The starting design is a nanobody of 122 residues, modelled against a small secreted protein from leotiomyceta fungi. The target sequence may represent just one domain of that protein.

Target: MQFTTSILALAGVFAMTASAAPAASLNPEIIARANSKLNQYTNADCLDNQGNNVPSYHASPPARKCYNIDSTTVSFYFGLGPLSQTWAYAEAGCGGLSVNLGGNGGCQAVEANFSDRFGTIRSVMMD

Starting nanobody: QVQLVESGGGLVQAGGSLRLSCAASGSIFSINNMGWYRQAPGKQRELVAVIDSKGSTLYADSVEGRSTISSDNAKNTVYLQLSSLKPEDTAVYYCNAQVILRDDGVDAYPYWGQGTQVTVSS

A model of the two together, with the target as the first chain:
């Protein structure tokens, strides 16, 4: 039963995708260490008002720095890079109620409607 | 250094109740909010409840109606009362606090406890 793993099917899945890549782009550990990303967008789904993926604001946040969400922002994209998680806050300056957005990154609507007292994300911080 | 210590976990029969406590200690100027997250095996950590310094609360849908979060701000302590416990509530429960470390700082720093196991038997 074992040797069915020997041929291209399994080796191709594991060896070619996981191994021996140039240091900068194909190694998952190096990709996980890319810069953090916070991009704000004036429309939903991380798009601008023309439907393009062009942010109105972007940064590579360091750990534990608070970023206010601009009043014109409808959605934002967050990518962790070397960081482990993102926090959303009900008030500017990372105040008030908080929700952990986790460590996977992605596009987040500013109108998150977590509760009556936390409907709109006013600030974020990654750490 | 800030430290969070959870207590109150353990084995409980379905339909039962328990109360979790988490105390924050160390070099703390103030705490913006405290809360509880949980992680079951093979799942991502999920929110359970959070309370801010003004007493506003947020509950996950899965526990709303059968959980109560409260705080004693003088002791930097948060409590979670869970009732009507179900086997699906079995998880490690983690305390979190968003702490301001200095009187001139505005940024909150998140700290996590080590977790306390809650096991709900059927």
């Amino acid at each position: 039963m074992q040797f069915t793993t020997s041929i291209l099917a399994l080796a191709g899945v594991f060896a070619m995708t996981a191994s021996a890549a140039p240091a900068a782009s194909l190694n998952p550990e190096i990709i996980a260490r890319a810069n953090s990303k916070l991009n704000q967008y004036t429309n939903a789904d991380c798009l601008d008002n023309q439907g393009n993926n062009v942010p109105s604001y972007h940064a590579s946040p360091p750990a534990r720095k608070c970023y206010n969400i601009d009043s014109t922002t409808v959605s934002f994209y967050f990518g962790l890079g070397p960081l482990s998680q993102t926090w959303a806050y009900a008030e500017a300056g990372c105040g008030g109620l908080s929700v952990n957005l986790g460590g996977n990154g992605g596009c987040q609507a500013v109108e998150a409607n977590f509760s009556d007292r936390f409907g709109t994300i006013r600030s974020v911080m990654m750490d | 250094q800030v430290q969070l210590v959870e207590s109150g976990g353990g084995l409980v029969q379905a339909g039962g109740s328990l109360r979790l406590s988490c105390a924050a200690s160390g070099s703390i100027f103030s705490i913006n909010n405290m809360g509880w997250y949980r992680q079951a095996p093979g799942k991502q950590r999920e929110l359970v409840a959070v309370i801010d310094s003004k007493g506003s609360t947020l509950y996950a849908d899965s526990v709303e109606g059968r959980s109560t979060i409260s705080s004693d701000n003088a002791k930097n302590t948060v409590y979670l009362q869970l009732s009507s416990l179900k086997p699906e509530d079995t998880a490690v429960y983690y305390c979190n606090a968003q702490v301001i470390l200095r009187d001139d700082g505005v940024d909150a720093y998140p700290y996590w406890g080590q977790g306390t196991q809650v096991t709900v038997s059927s």

All structures here are computed, and the direction of each change in binding is a prediction that no measurement has confirmed. Residues are numbered sequentially along each chain, not by an antibody scheme.

The nanobody meets the target with all three CDR loops and part of its framework. In CDR1, Asn32 and Asn33 hydrogen bond to the target's backbone at Cys94 and Gly96. CDR2 gathers around target Leu97, and its Lys54 forms a salt bridge with target Glu91. CDR3 and the framework residues Tyr37 and Trp112 cover target Trp87, while binder Tyr109 rests against target Arg64.

Each candidate is built on the running best and compared with it. At first, that is the starting design.

## Candidate 1: moving a charge in CDR3

What happens with Asp107Tyr and Tyr109Glu? Predicted affinity falls sharply. Binder Asp107 only grazes target Arg64 and Cys66, whereas Tyr109 lies against that arginine. Glutamate offers an opposite charge but lacks the ring's broad surface, which may matter more. The candidate has no reliable placement, so its new contacts are unknown.

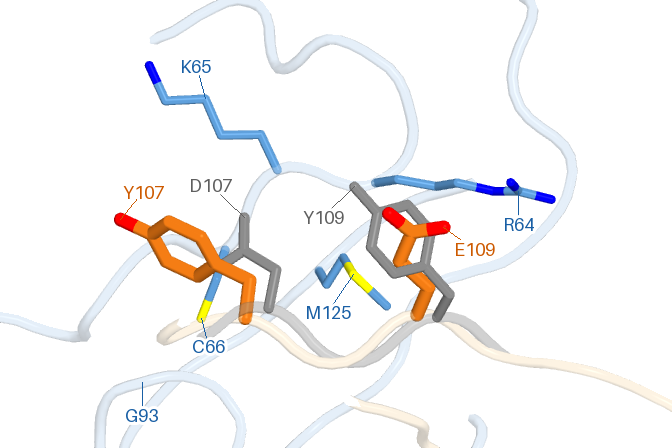
Asp107Tyr and Tyr109Glu near target Arg64, Lys65 and Cys66, with old side chains gray, new ones orange and target residues blue. Each close-up shows one of several predicted models, with close polar atoms joined by dashes; the text goes by what most predictions agree on, which may be fewer bonds.

## Candidate 2: positions 56 and 109

How do Ser56Tyr and Tyr109Asp fare together? The calculation strongly disfavors them. Binder Ser56 touches target Leu97 and hydrogen bonds to target Arg117, a bond that a much longer tyrosine might not reproduce. The ring beside target Arg64 is also removed. With no dependable model of the complex, either mutation could be responsible.

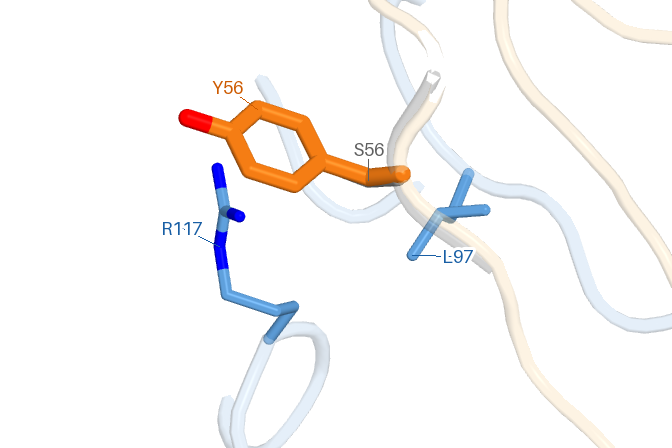
Ser56Tyr laid onto the earlier pose, beside target Leu97 and Arg117.

## Candidate 3: across CDR1 and CDR2

What comes of Asn33Ser, Asp52Phe and Ser56Glu? This candidate scores far below the running best and has no settled position. Binder Asn33 hydrogen bonds to target Gly96 and Ser98, and a shorter serine may not reach both. Phenylalanine removes a negative charge near target Glu91 but adds bulk against target Gly96 and Leu97, while glutamate at 56 brings a new negative charge.

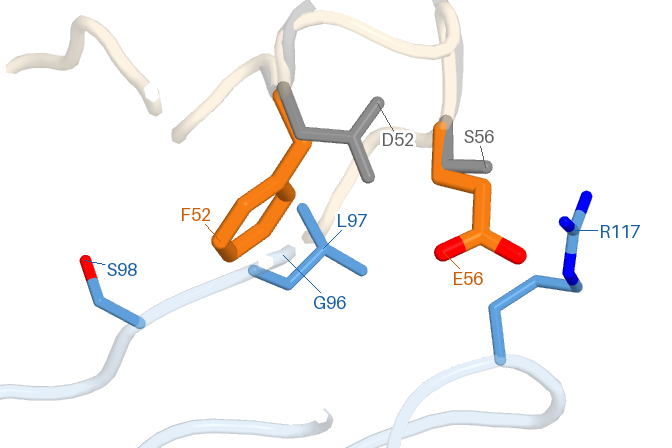
Asp52Phe and Ser56Glu laid onto the earlier pose, near target Gly96, Leu97 and Arg117.

## Candidate 4: two aliphatic residues

Where do Ile51Ser and Leu58Ile leave the design? It ranks lower. Binder Ile51 hardly meets the target, but Leu58 nestles against target Leu97, Phe114, Ser115 and Phe118. Isoleucine branches closer to the backbone and may fit this patch less well, or serine at 51 may weaken the loop's support. The uncertain placement leaves both possibilities open.

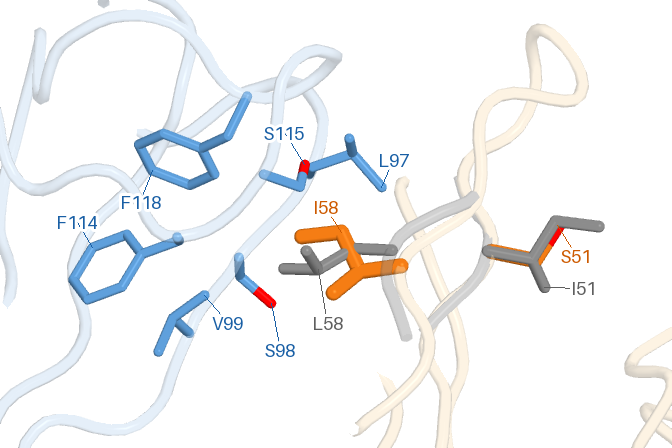
Leu58Ile and Ile51Ser near target Leu97, Phe114 and Phe118.

## Candidate 5: positions 96 and 107

What is the effect of Asn96Pro with Asp107Leu? Predicted affinity falls. Binder Asn96 lies against target Trp87 at the base of CDR3, where proline would remove a backbone hydrogen bond donor and could distort the strand. Leucine puts a nonpolar group near target Arg64, though the model is too uncertain to show what it touches.

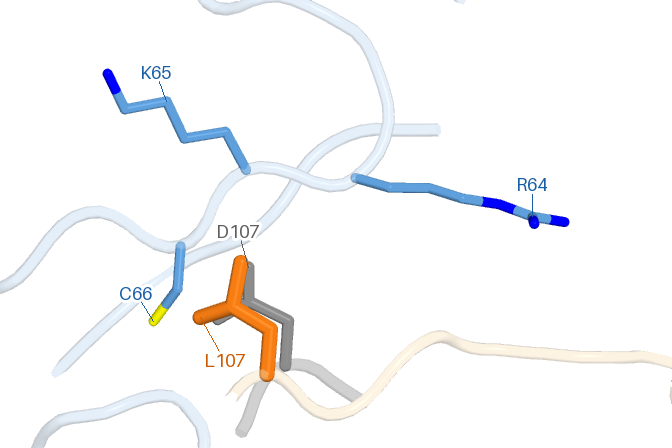
Asp107Leu beside target Arg64, Lys65 and Cys66.

## Candidate 6: two hydroxyl groups

How does the calculation treat Asp107Ser and Pro110Tyr? The pair is heavily disfavored, and no clear binding arrangement emerges. Binder Asp107 has little contact to lose, but Pro110 sits against target Trp87 and Met125. Tyrosine may be too large for that space.

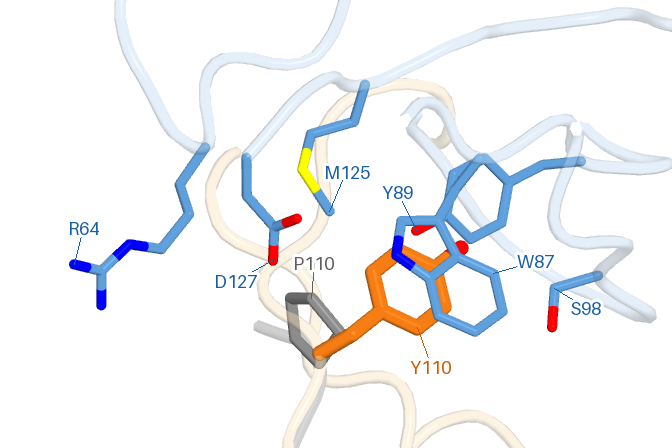
Pro110Tyr laid onto the earlier pose, near target Trp87, Tyr89 and Met125.

## Candidate 7: polar to nonpolar

What follows from Thr57Val and Asn96Phe? The design ranks much lower and cannot be placed with confidence. Valine keeps the shape of binder Thr57, which only brushes target Leu97 and Ser115. Phenylalanine at 96 is the bigger change and could crowd target Trp87, an area that several binder residues already cover.

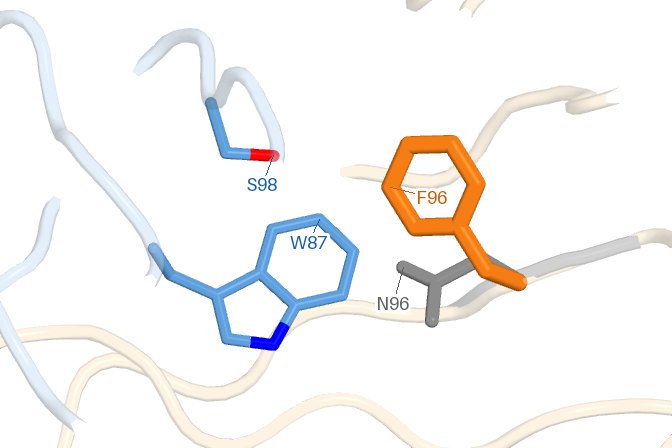
Asn96Phe laid onto the earlier pose, beside target Trp87 and Ser98.

## Candidate 8: positions 32, 33 and 58

How do Asn32Asp, Asn33Tyr and Leu58Phe compare? They score well below the running best. Both binder asparagines hydrogen bond to the target's backbone. Aspartate cannot donate such a bond through its side chain, and tyrosine has a very different reach. Phenylalanine also enlarges the residue facing target Phe114 and Phe118. These remain possible causes, since the modelled position is unreliable.

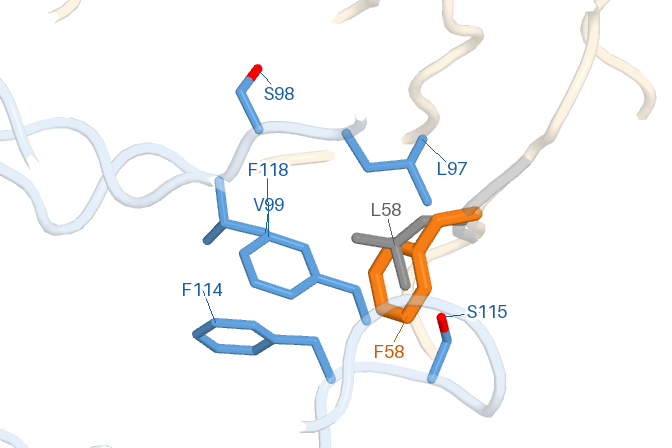
Leu58Phe laid onto the earlier pose, near target Leu97, Phe114 and Phe118.

## Candidate 9: positions 58, 109 and 110

What do Leu58His, Tyr109Glu and Pro110Phe produce? Predicted affinity drops steeply, with no trustworthy complex to inspect. Three areas change at once. A polar histidine faces the largely nonpolar patch at target Leu97, the ring against target Arg64 is gone, and a bulky phenylalanine replaces the compact proline beside target Trp87.

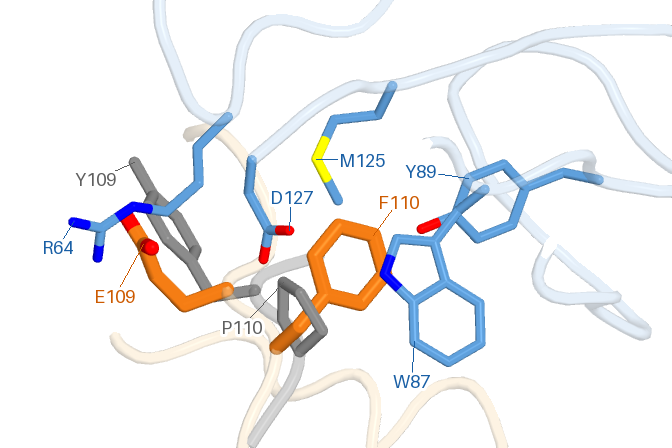
Pro110Phe and Tyr109Glu laid onto the earlier pose, near target Arg64, Trp87 and Met125.

## Candidate 10: positions 33 and 108

How does Asn33Ile fare with Ala108Gly? The calculation strongly disfavors this candidate and leaves its position unresolved. Isoleucine cannot make the side-chain hydrogen bonds that binder Asn33 forms with target Gly96 and Ser98. Binder Ala108 only skims target Cys94 and Met125, though glycine could loosen CDR3.

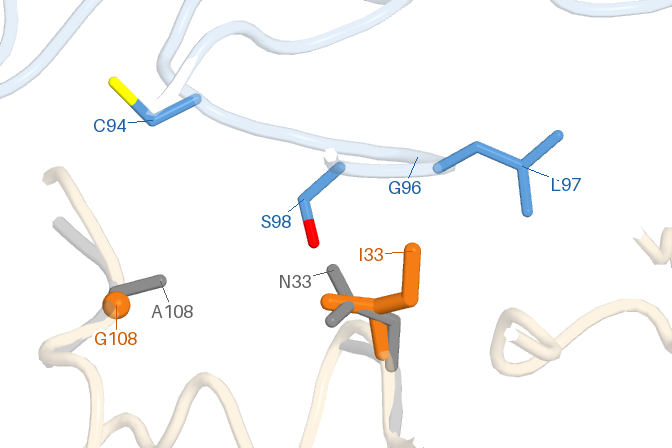
Asn33Ile and Ala108Gly laid onto the earlier pose, near target Cys94, Gly96 and Ser98.

## Candidate 11: positions 98 and 107

What happens with Gln98Asn and Asp107Tyr? Predicted affinity rises sharply, and this becomes the running best. The shorter Asn98 keeps glutamine's contacts with target Trp87 and Tyr89 and adds a hydrogen bond to target Ser98. Tyr107 lies against target Arg64 and Lys65, whose long side chains suit an aromatic ring.

The nanobody shifts. Its Val106 gains contact with target Lys65 and a backbone hydrogen bond with target Cys66, and its Asn32 meets target Gly95, while its Tyr37 loses a bond to target Asn100. Asp107Tyr also appeared in candidate 1, so the different outcome reflects its company: Gln98Asn, the retained Tyr109, or both.

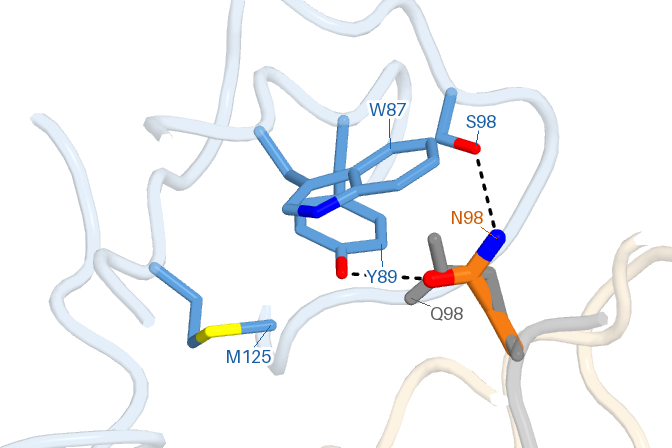
Gln98Asn beside target Trp87, Tyr89 and Ser98.

## Candidate 12: positions 30 and 110

Where do Ser30Gly and Pro110His place the design? It ranks higher, and both mutations are carried forward. Binder position 30 makes no lasting target contact before or after. His110 gives up proline's contacts with target Met125 and Asp127, but stays against target Trp87 and hydrogen bonds to target Tyr89.

As the nanobody moves again, its Asn32 gains a bond to the backbone of target Gly96 and its Asn98 loses the one to target Ser98. A small polar ring may suit position 110 better than the larger rings tried earlier, although those had different accompanying mutations.

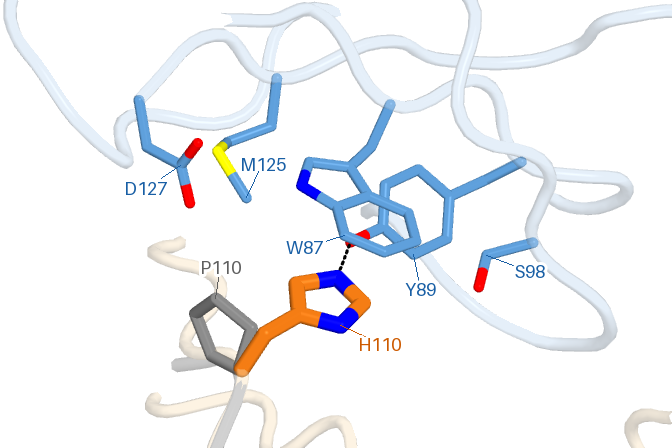
Pro110His near target Trp87, Tyr89 and Met125, with the old binder laid onto the new pose.

## Candidate 13: glycine and aspartate in CDR3

What comes of Tyr107Gly and Tyr109Asp? The result scores far below the running best. Asp109 forms a salt bridge with target Arg64, but Gly107 loses the ring's contacts with target Arg64 and Lys65. The nanobody shifts, losing the bond from its Val106 to target Cys66 and the contacts of its Asn32 with target Gly95 and Gly96. One charge pair apparently cannot replace two rings.

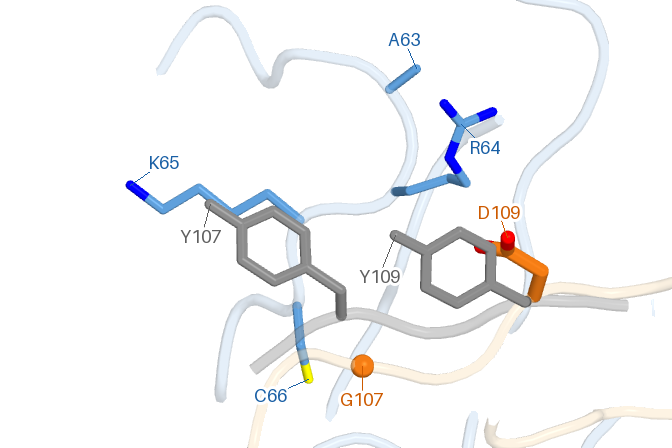
Tyr107Gly and Tyr109Asp beside target Arg64, Lys65 and Cys66.

## Candidate 14: three sites in CDR2

How do Val50Asn, Asp52Trp and Tyr59Ser fare? They are strongly disfavored by the calculation, which finds no convincing placement. Binder Val50 and Asp52 both touch target Leu97. Asparagine makes that contact more polar, and tryptophan may not fit so close to target Gly96. Binder Tyr59 has no regular target contact, so any effect there is probably indirect.

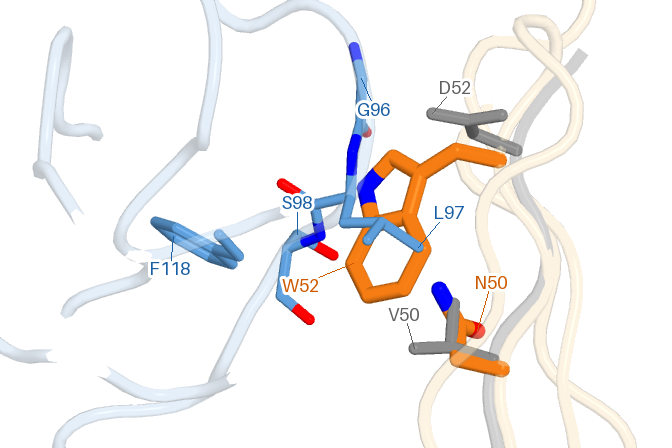
Asp52Trp and Val50Asn laid onto the earlier pose, near target Gly96, Leu97 and Phe118.

## Candidate 15: positions 56, 57 and 106

What is the effect of Ser56Arg, Thr57Tyr and Val106Ile? Predicted affinity rises, giving a new running best. Arg56 trades serine's contacts with target Leu97 and Arg117 for a salt bridge with target Glu91, and binder Asp52 no longer sits close to that like charge. Tyr57 takes over at target Arg117, lying against it and hydrogen bonding to it, and binder Leu58 now touches it too.

Ile106 keeps valine's contacts with target Cys66 and Gly93, including the backbone bond. The new contacts point to CDR2 as the source of the gain, but no mutation is tested alone.

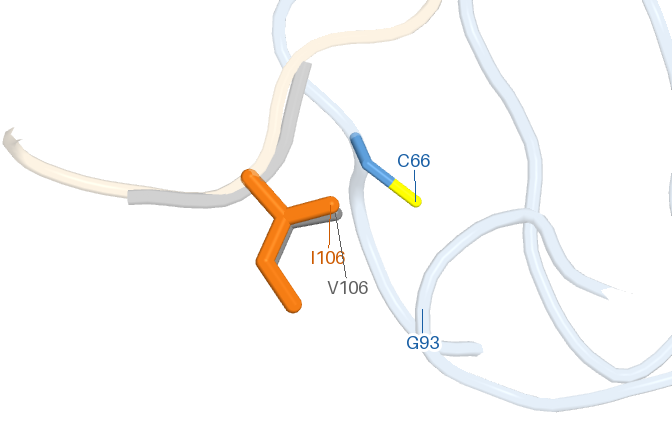
Val106Ile beside target Cys66 and Gly93.

## Candidate 16: alanine and arginine in CDR3

What follows from Tyr107Ala and Tyr109Arg? The design ranks far lower. Ala107 makes no lasting target contact, and Arg109 still touches target Arg64 but sets one positive charge beside another. The nanobody shifts, and its Asn32 loses its hold on target Cys94, Gly95 and Gly96. Since candidate 13 also falls with the opposite charge, losing the rings is the likelier shared cause.

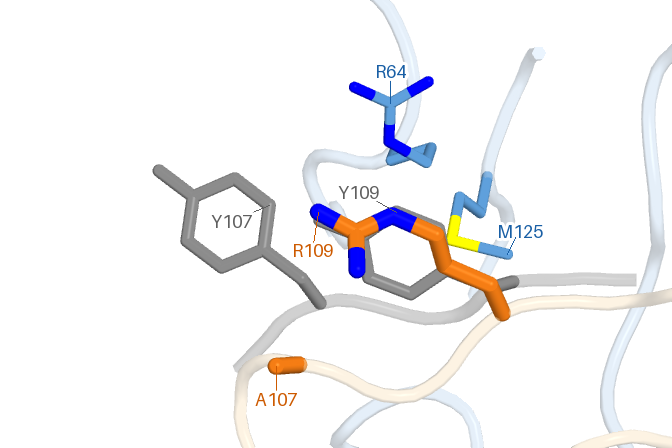
Tyr107Ala and Tyr109Arg near target Arg64 and Met125, with the old binder laid onto the new pose.

## Candidate 17: positions 57, 103 and 109

How do Tyr57Thr, Asp103Arg and Tyr109Glu compare? Predicted affinity falls a long way. Thr57 loses the hydrogen bond to target Arg117 and now only grazes it, while binder position 103 stays clear of the target. Glu109 forms a salt bridge with target Arg64, and binder Asn96 touches target Trp87. These gains seem not to offset the losses, which include binder Leu58 on target Arg117 and binder Asn32 on target Gly95 and Gly96.

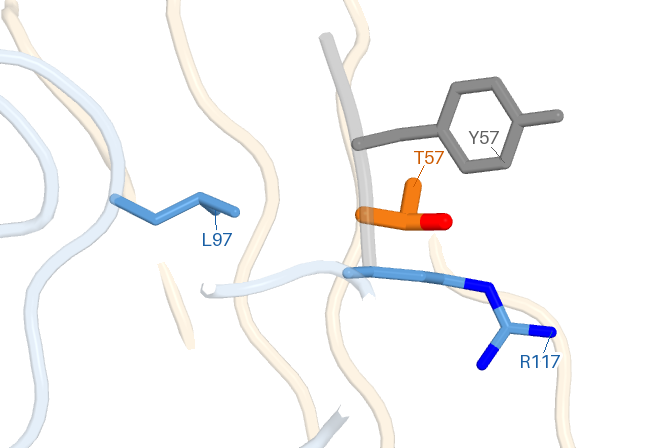
Tyr57Thr beside target Leu97 and Arg117.

## Candidate 18: positions 52 and 107

What do Asp52Glu and Tyr107His produce? This pair scores far below the running best and has no reliable placement. Glutamate lengthens a binder side chain already against target Gly96 and Leu97, and could bring its charge toward target Glu91. Histidine offers target Arg64 and Lys65 a smaller, more polar ring. Either change could contribute.

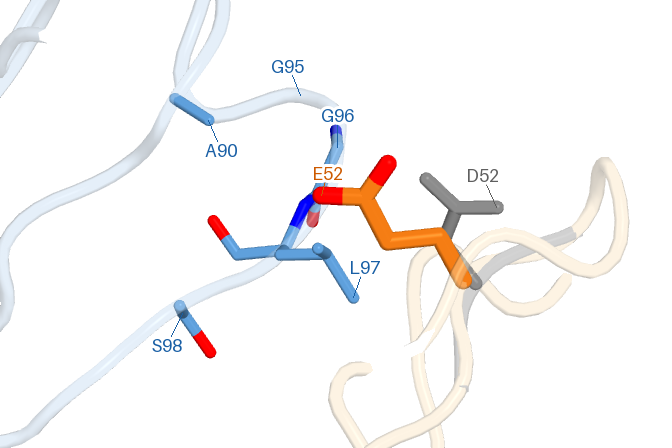
Asp52Glu laid onto the earlier pose, near target Gly95, Gly96 and Leu97.

## The resulting design

Candidate 15 is the overall best, ranking far above the start with a confidently modelled interface. It carries Ser30Gly, Ser56Arg, Thr57Tyr, Gln98Asn, Val106Ile, Asp107Tyr and Pro110His.

Final nanobody: QVQLVESGGGLVQAGGSLRLSCAASGSIFGINNMGWYRQAPGKQRELVAVIDSKGRYLYADSVEGRSTISSDNAKNTVYLQLSSLKPEDTAVYYCNANVILRDDGIYAYHYWGQGTQVTVSS

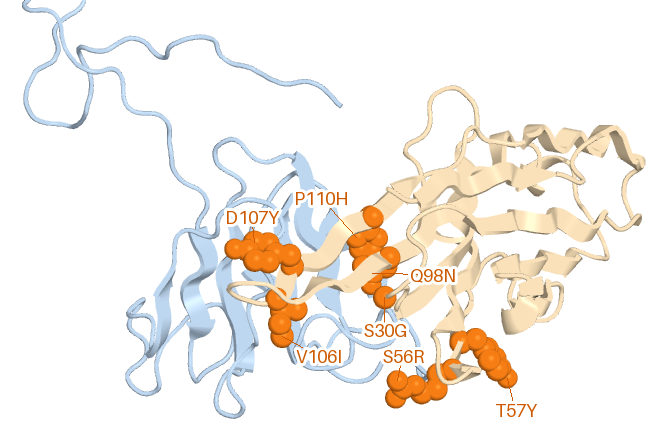
The whole final complex, with the target pale blue, the binder pale orange and side chains that differ from the start as orange spheres.

## What this target wants from a binder

Mutations were always tried in groups, so preferences at single positions are inferences.

At the target's Arg64 to Cys66 loop, the predictions favor tyrosines at binder positions 107 and 109, with backbone hydrogen bonds from the neighboring Ile106 and Ala108. At target Arg117, they favor another tyrosine, at binder position 57. Target Glu91 is met by positive charges, binder Lys54 and Arg56.

Along target Cys94 to Ser98, the favored design keeps binder Asn32 and Asn33 for hydrogen bonding, and surrounds target Leu97 with the modestly sized Val50, Asp52 and Leu58. Target Trp87 is covered by binder Tyr37, Trp112 and His110, whose polar ring also bonds to target Tyr89.

The predictions argue against replacing the CDR1 asparagines or Leu58, enlarging binder position 52, or putting phenylalanine or proline at 96. They also disfavor trading binder Tyr109 for a charged residue: every candidate that does so ranks far lower, even when it gains a salt bridge.